Biochemist: The target is a DUF1659 domain-containing protein from Selenomonas: MPTIRSKQTTTLKITRVKGTSSTGKDTHDYVNLSVNPELEDGDVLSIGTKLSNLQQYPVDGISRIDASSLAEEH

The starting nanobody is: EVQLVESGGGLVQPGGSLRLSCAASGFTFSNNRAGWFRQAPGQEREFVAAIAAYSDTTDYSDSAEGRFTISRDNAKNTVYLQMNSLKPEDTGVYFCARRGIGGAGDAWDVWGQGTQVTVSS

Modelled complex:
Amino acid sequence: MPTIRSKQTTTLKITRVKGTSSTGKDTHDYVNLSVNPELEDGDVLSIGTKLSNLQQYPVDGISRIDASSLAEEH
Amino acid sequence: EVQLVESGGGLVQPGGSLRLSCAASGFTFSNNRAGWFRQAPGQEREFVAAIAAYSDTTDYSDSAEGRFTISRDNAKNTVYLQMNSLKPEDTGVYFCARRGIGGAGDAWDVWGQGTQVTVSS
């Protein structure tokens, strides 16, 4: 029975720095956006970079998160 | 090899200025949040300034705000700290560091060797 992958979603995650302690410990929050799973990594990064320039908090990173369901085909 | 190398430290009079440089090799510095820290003898290392990944957004410690400016030159893969109105309490070893990429809880994972700044009459 072949294995199938379905319900593919892609999240662009921007990690923002909300504060930095006197010893350099960062606290974070995140901006998560659903994007087209068919986008190439370069396009996802380009979108994230442009969004980072609009953020009031310093950005610490840009990530792509892909999720899907796995099942066995009948 | 991933490295950070600081330069530009020295001896200055109170009220003087210095510009520190932090040259990166082995990685693209604009992909990381970068920062400056300092440490006086017998003291904990303290945060001074940082610049965001992918943008020019900056943040400063209370002691640095208004006197110091962090900046980045992506063409030279280099981060700078312009220090003005220097005071004796600014004396210490200044370290450049980058934030690690890719996860919650990542730390400042690459450090330079440091450059000495001495503010004295």

Structural biologist: Nothing here is measured; all structures and effects on binding are computed predictions.

Biochemist: Numbering sequentially along each chain, is binding worse or better with the binder edit R33K?

Structural biologist: Far worse, by prediction. In CDR1, Arg33 rests against target Val17, hydrogen-bonds to Thr20 and forms a salt bridge with Asp26. The mutant has no reliable pose despite keeping the charge, suggesting that arginine's reach or branched tip matters. The starting design remains our template, the best so far.

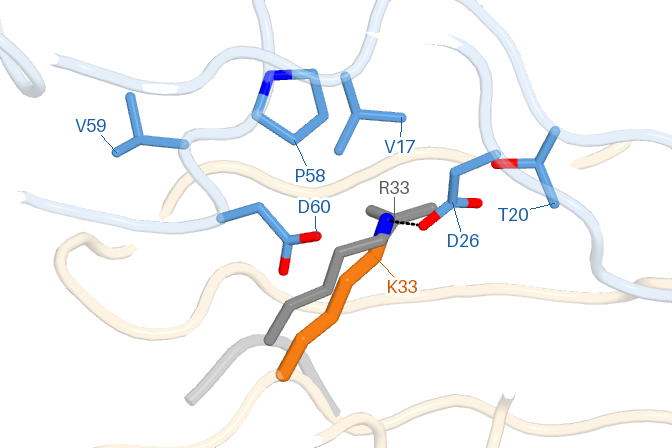
R33K near target Val17, Thr20 and Asp26, with the old side chain gray, the new one orange and target residues blue. Only one of the repeated predictions is pictured each time, with dashes for its possible hydrogen bonds; the text goes by what most predictions agree on, which may be fewer bonds.

Biochemist: Does D59E do anything to binding at all?

Structural biologist: Yes, it weakens predicted binding, so it is dropped. Asp59 in CDR2 hydrogen-bonds to target Thr20 and touches Pro58. Glutamate's extra carbon may spoil that fit, though the mutant's placement is uncertain.

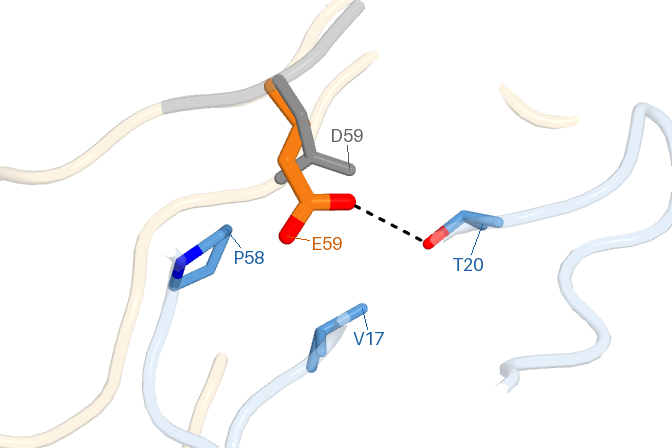
D59E beside target Thr20 and Pro58.

Biochemist: Would R33F with S55F disrupt binding?

Structural biologist: Yes, severely in the model, and neither is kept. Phenylalanine cannot reproduce Arg33's polar bonds to target Thr20 and Asp26, while Ser55 in CDR2 only grazes target Asn53 beforehand. No dependable pose emerges, and the edits' effects cannot be separated here.

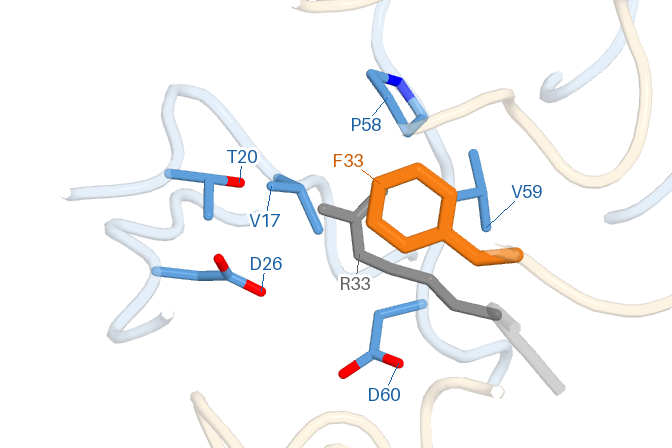
R33F near target Val17, Thr20 and Asp26.

Biochemist: Does Y54F reduce the binder's hold?

Structural biologist: No, the predicted hold becomes firmer, making this the template. Without its hydroxyl, the CDR2 ring still lies against target Leu45, Gly61 and Ile62, a largely nonpolar patch. The residue's backbone gains a hydrogen bond to target Asn53, which may contribute.

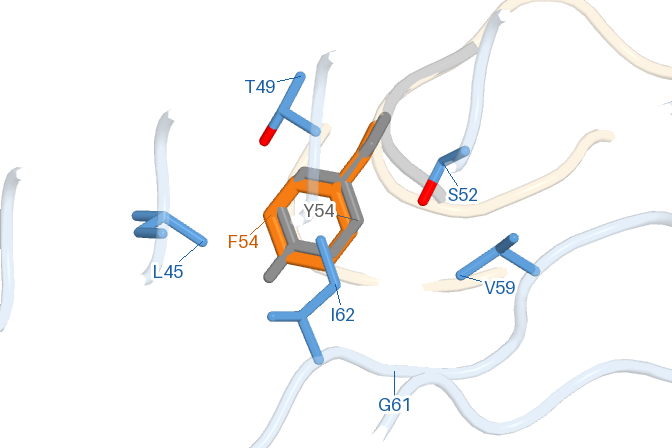
Y54F against target Leu45, Gly61 and Ile62.

Biochemist: Is A52G with G103R a favourable change?

Structural biologist: It is predicted to be neutral, so the template stays. Losing its methyl leaves CDR2 position 52 scarcely touching target Pro58 and Val59. Nearby binder residues gain contact with target Val59, Thr49 and Ser52 but lose Gly61, perhaps balancing out. Position 103 in CDR3 makes no lasting contact either way.

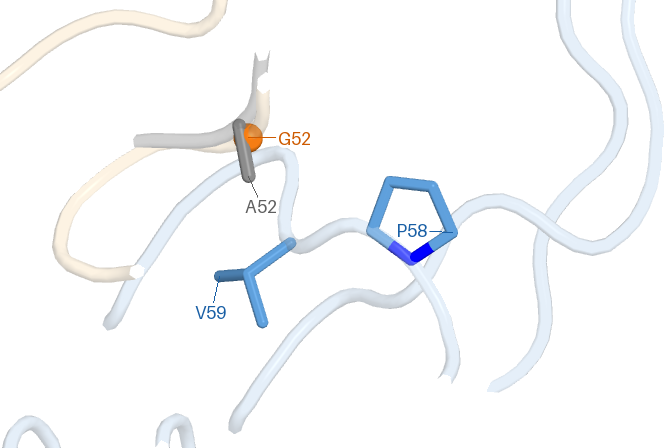
A52G beside target Pro58 and Val59.

Biochemist: On this template, is binding worse or better with R33K?

Structural biologist: Again far worse in the prediction. Arg33 now touches target Asp60 alongside Val17, Thr20 and Asp26, whereas the lysine mutant cannot be placed reliably. Arginine stays.

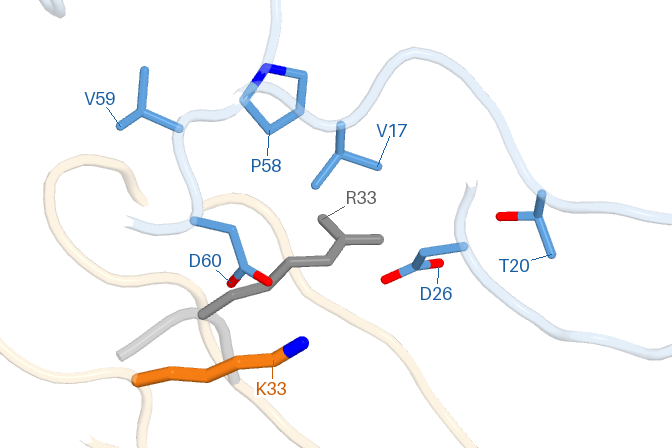
R33K among target Val17, Thr20, Asp26 and Asp60.

Biochemist: Does T57I do anything to binding?

Structural biologist: Yes, it strengthens predicted binding and joins the template. Thr57 in CDR2 meets only target Pro58; isoleucine extends across Gln56 and Tyr57 too. Covering more of this loop with a nonpolar side chain probably outweighs the contacts lost between binder Ala52 and target Val59, and binder Asp59 and target Pro58.

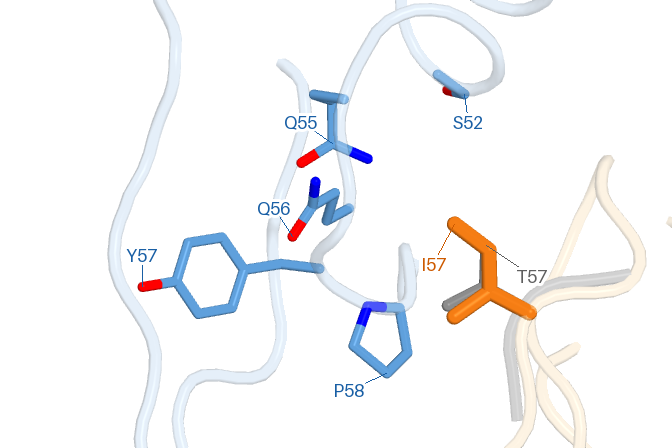
T57I against target Gln56, Tyr57 and Pro58.

Biochemist: Would D59P disrupt binding?

Structural biologist: Yes, modelled binding suffers greatly, so aspartate stays. Binder Asp59 only brushes target Thr20 and Pro58 here, so its contacts hardly explain the drop. Proline may distort the backbone, but there is no trustworthy pose to confirm that.

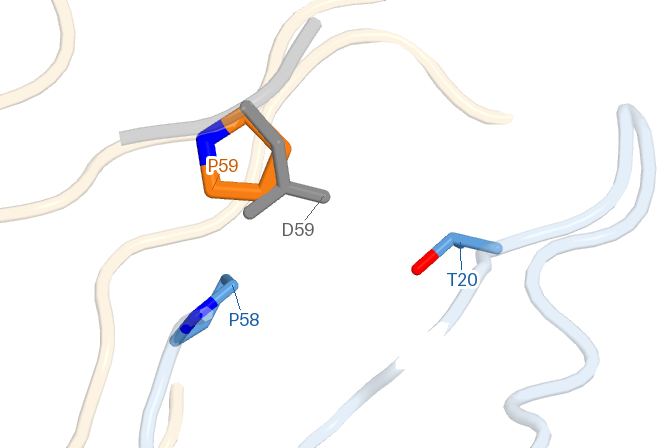
D59P near target Thr20 and Pro58.

Biochemist: Does A52G with F54Y reduce the hold?

Structural biologist: No, the computed hold is firmer, and both enter the template. Gly52 eases off target Pro58. Tyr54 trades target Gly61 for Thr49, retaining Leu45, Ile62 and its bond to Asn53. Binder Ala53 and Asp59 gain packing against target Val59 and Pro58, respectively. Neither edit earns the credit alone, and since phenylalanine won earlier, the preferred ring may depend on its neighbours.

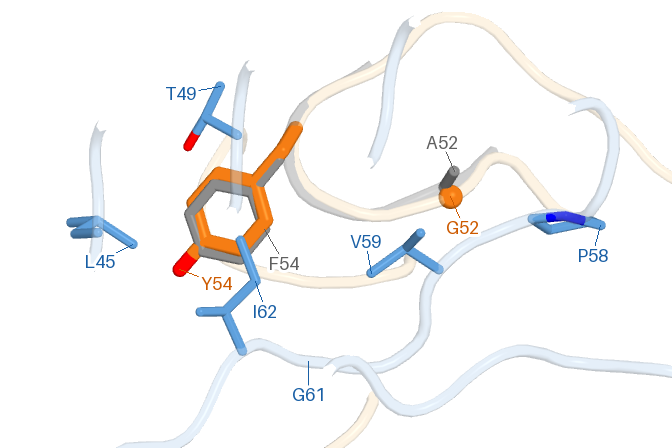
F54Y and A52G near target Leu45, Thr49, Pro58 and Ile62.

Biochemist: Is R99K favourable?

Structural biologist: Yes, it is predicted to be, and it carries forward. In CDR3, lysine keeps arginine's salt bridges to target Asp26 and Asp60 but sheds the packing against Asp60, while binder Ala53 loses its packing against target Val59. A smaller charged tip may fit more easily, though the contacts don't explain the gain.

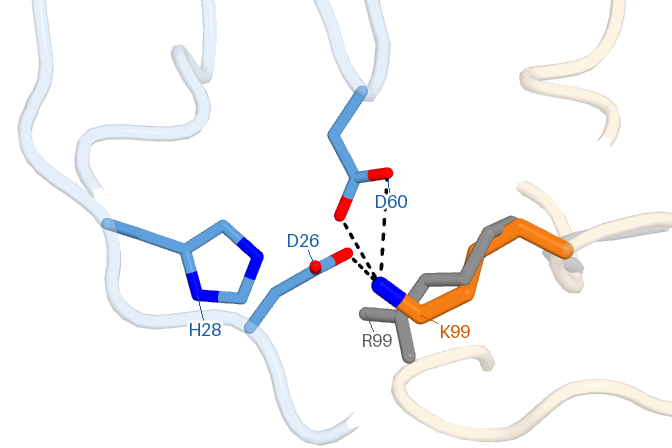
R99K near target Asp26 and Asp60.

Biochemist: Is binding worse or better with G52A?

Structural biologist: Neither; predicted binding is about unchanged, so Gly52 stays. The methyl restores packing against target Pro58, and binder Arg33 and Ala53 gain contact with target Asp60, while framework Phe47 loses packing against target Ser22. A methyl alone seems to offer little.

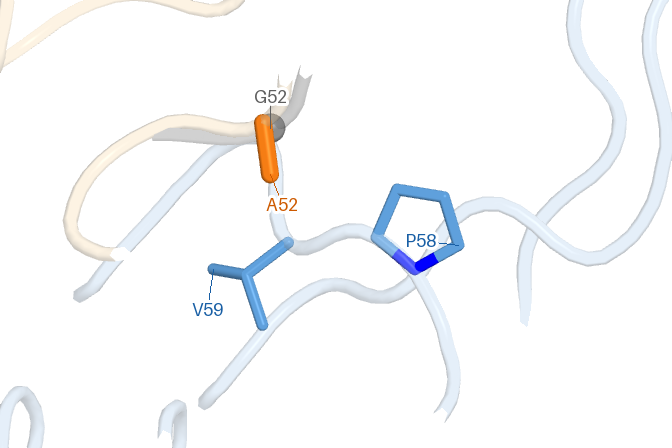
G52A beside target Pro58 and Val59.

Biochemist: Does K99H affect binding at all?

Structural biologist: Yes, it weakens modelled binding. Lysine's salt bridges with target Asp26 and Asp60 give way to a hydrogen bond with Asp60. Shorter and mostly uncharged, histidine probably suits this acidic pair less well. The template keeps Lys99.

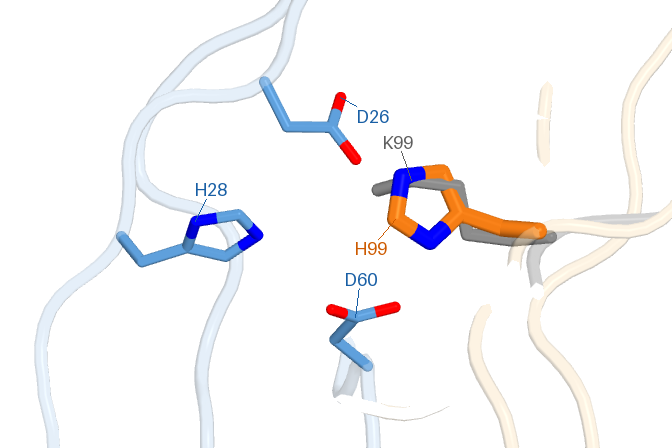
K99H near target Asp26 and Asp60.

Biochemist: Would G52S disrupt binding?

Structural biologist: No, it enhances predicted binding and is adopted. Where glycine hardly reaches the target, serine presses against Pro58 and hydrogen-bonds to the Val59 backbone. Binder Arg33 also gains a salt bridge to target Asp60, and binder Ala53 packs against Val59 again. Since alanine was neutral, the hydroxyl probably makes the difference.

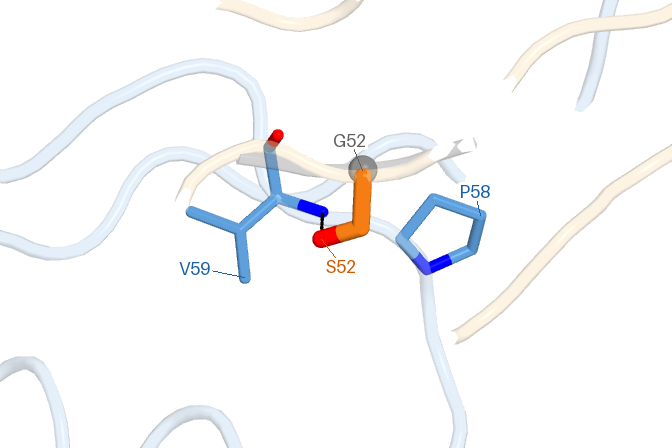
G52S beside target Pro58 and Val59.

Biochemist: With Ser52 in the binder, does R33K reduce the hold?

Structural biologist: Yes, the expected hold falls sharply, so arginine remains. Lysine retains target Val17 and Asp26 but loses the Thr20 hydrogen bond and Asp60 salt bridge. Binder Ala53 and Asp59 also lose packing. Arginine's broad guanidinium group seems to link partners that lysine cannot reach together.

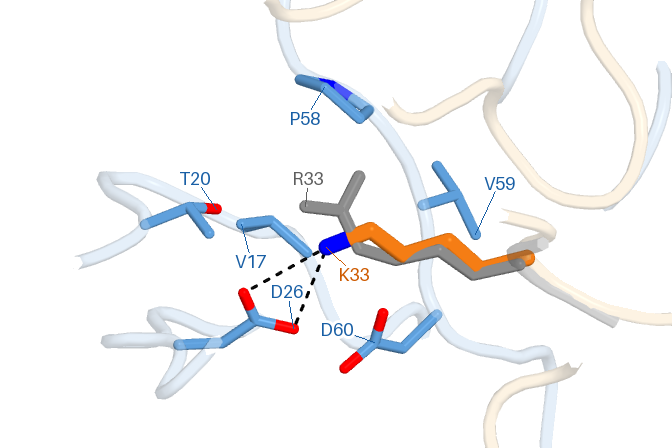
R33K among target Val17, Thr20, Asp26 and Asp60.

Biochemist: Is R33F favourable by itself?

Structural biologist: No, the prediction is strongly unfavourable, and it is discarded. No convincing pose emerges. A neutral ring might cover target Val17, but cannot replace arginine's bonds to Thr20, Asp26 and Asp60, so bulk appears insufficient.

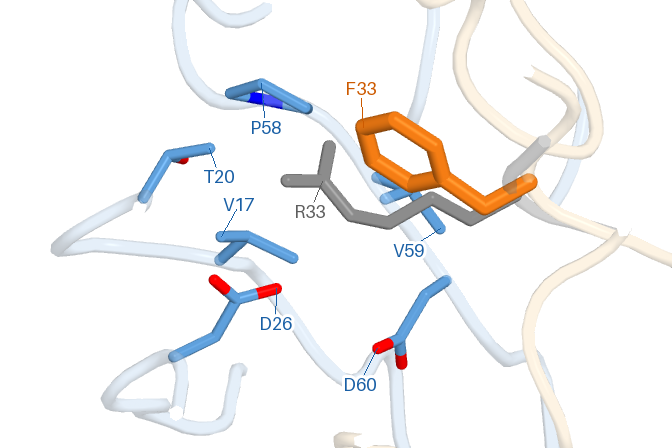
R33F among target Val17, Thr20, Asp26 and Asp60.

Biochemist: Is binding worse or better with S52L plus Y54Q?

Structural biologist: Far worse, as modelled, and the template stands. Leucine lacks the hydroxyl that suits target Val59's backbone and may crowd Pro58; glutamine removes the ring covering target Leu45 and Ile62. The pose is uncertain, and either edit or both could be responsible.

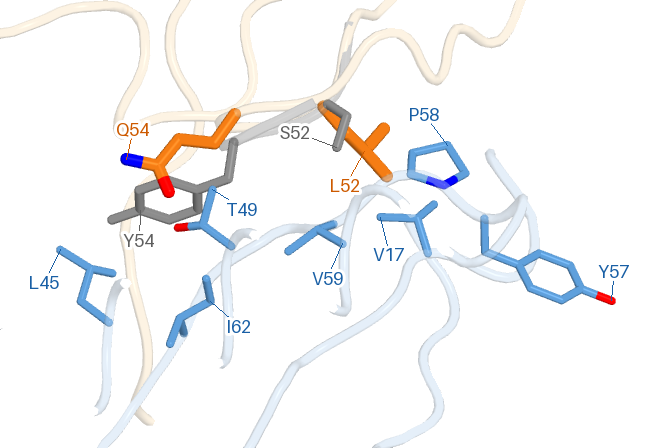
Y54Q and S52L laid onto the template's pose, near target Leu45, Pro58, Val59 and Ile62.

Biochemist: Does D106Y do anything to binding?

Structural biologist: Not really; it is predicted neutral and is not kept. Asp106 in CDR3 sits near the similarly charged target Asp60. Tyrosine removes that pairing, contacts target Thr15, Asp60 and Gly61, and hydrogen-bonds to Ser63. The contacts leave the lack of improvement unexplained.

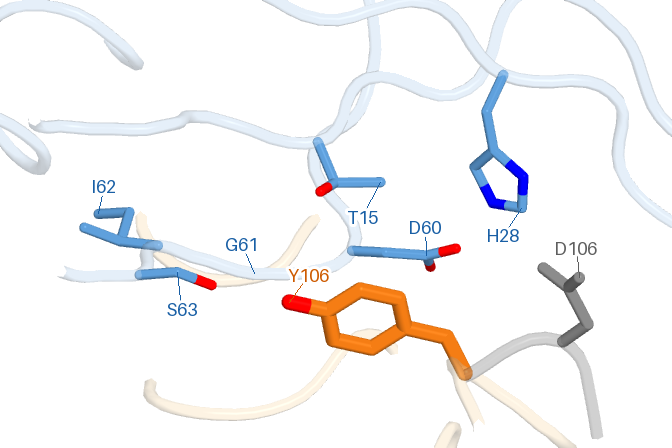
D106Y near target Thr15, Asp60, Gly61 and Ser63.

Biochemist: Which design ranks best overall?

Structural biologist: The one carrying A52S, T57I and R99K relative to the start. It is predicted to bind far better, with a confidently modelled interface: EVQLVESGGGLVQPGGSLRLSCAASGFTFSNNRAGWFRQAPGQEREFVAAISAYSDITDYSDSAEGRFTISRDNAKNTVYLQMNSLKPEDTGVYFCARKGIGGAGDAWDVWGQGTQVTVSS

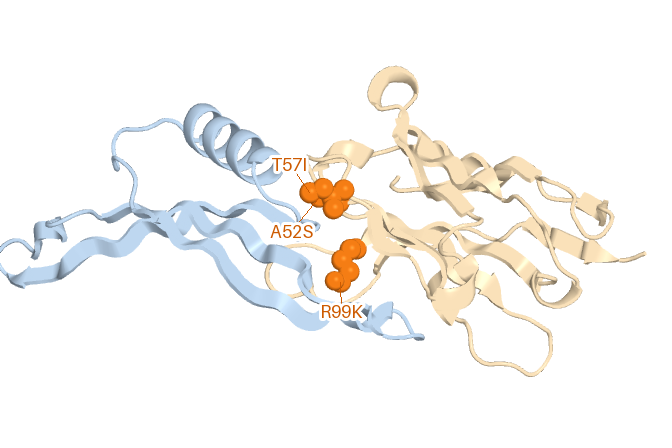
The final complex, with the target pale blue, the binder pale orange and side chains differing from the start as orange spheres.

Biochemist: What does this target want from a binder?

Structural biologist: The predictions favour positive charges facing target Asp26 and Asp60: arginine at binder position 33, where it also reaches target Thr20, and lysine at 99. In CDR2, they favour a small hydrogen-bonding serine at 52, an aromatic ring at 54 over target Leu45 and Ile62, isoleucine at 57 along target Gln56 to Pro58, and aspartate at 59. Binder Phe37, Phe47 and Trp108 engage the target's Thr20 to Gly24 stretch, and binder Ala53 pairs backbones with target Val59, though none of these is varied.

The predictions argue against lysine or phenylalanine at binder position 33, glutamate or proline at 59, histidine at 99, and leucine at 52 combined with glutamine at 54. Keeping a charge or adding contacts does not guarantee a better predicted fit.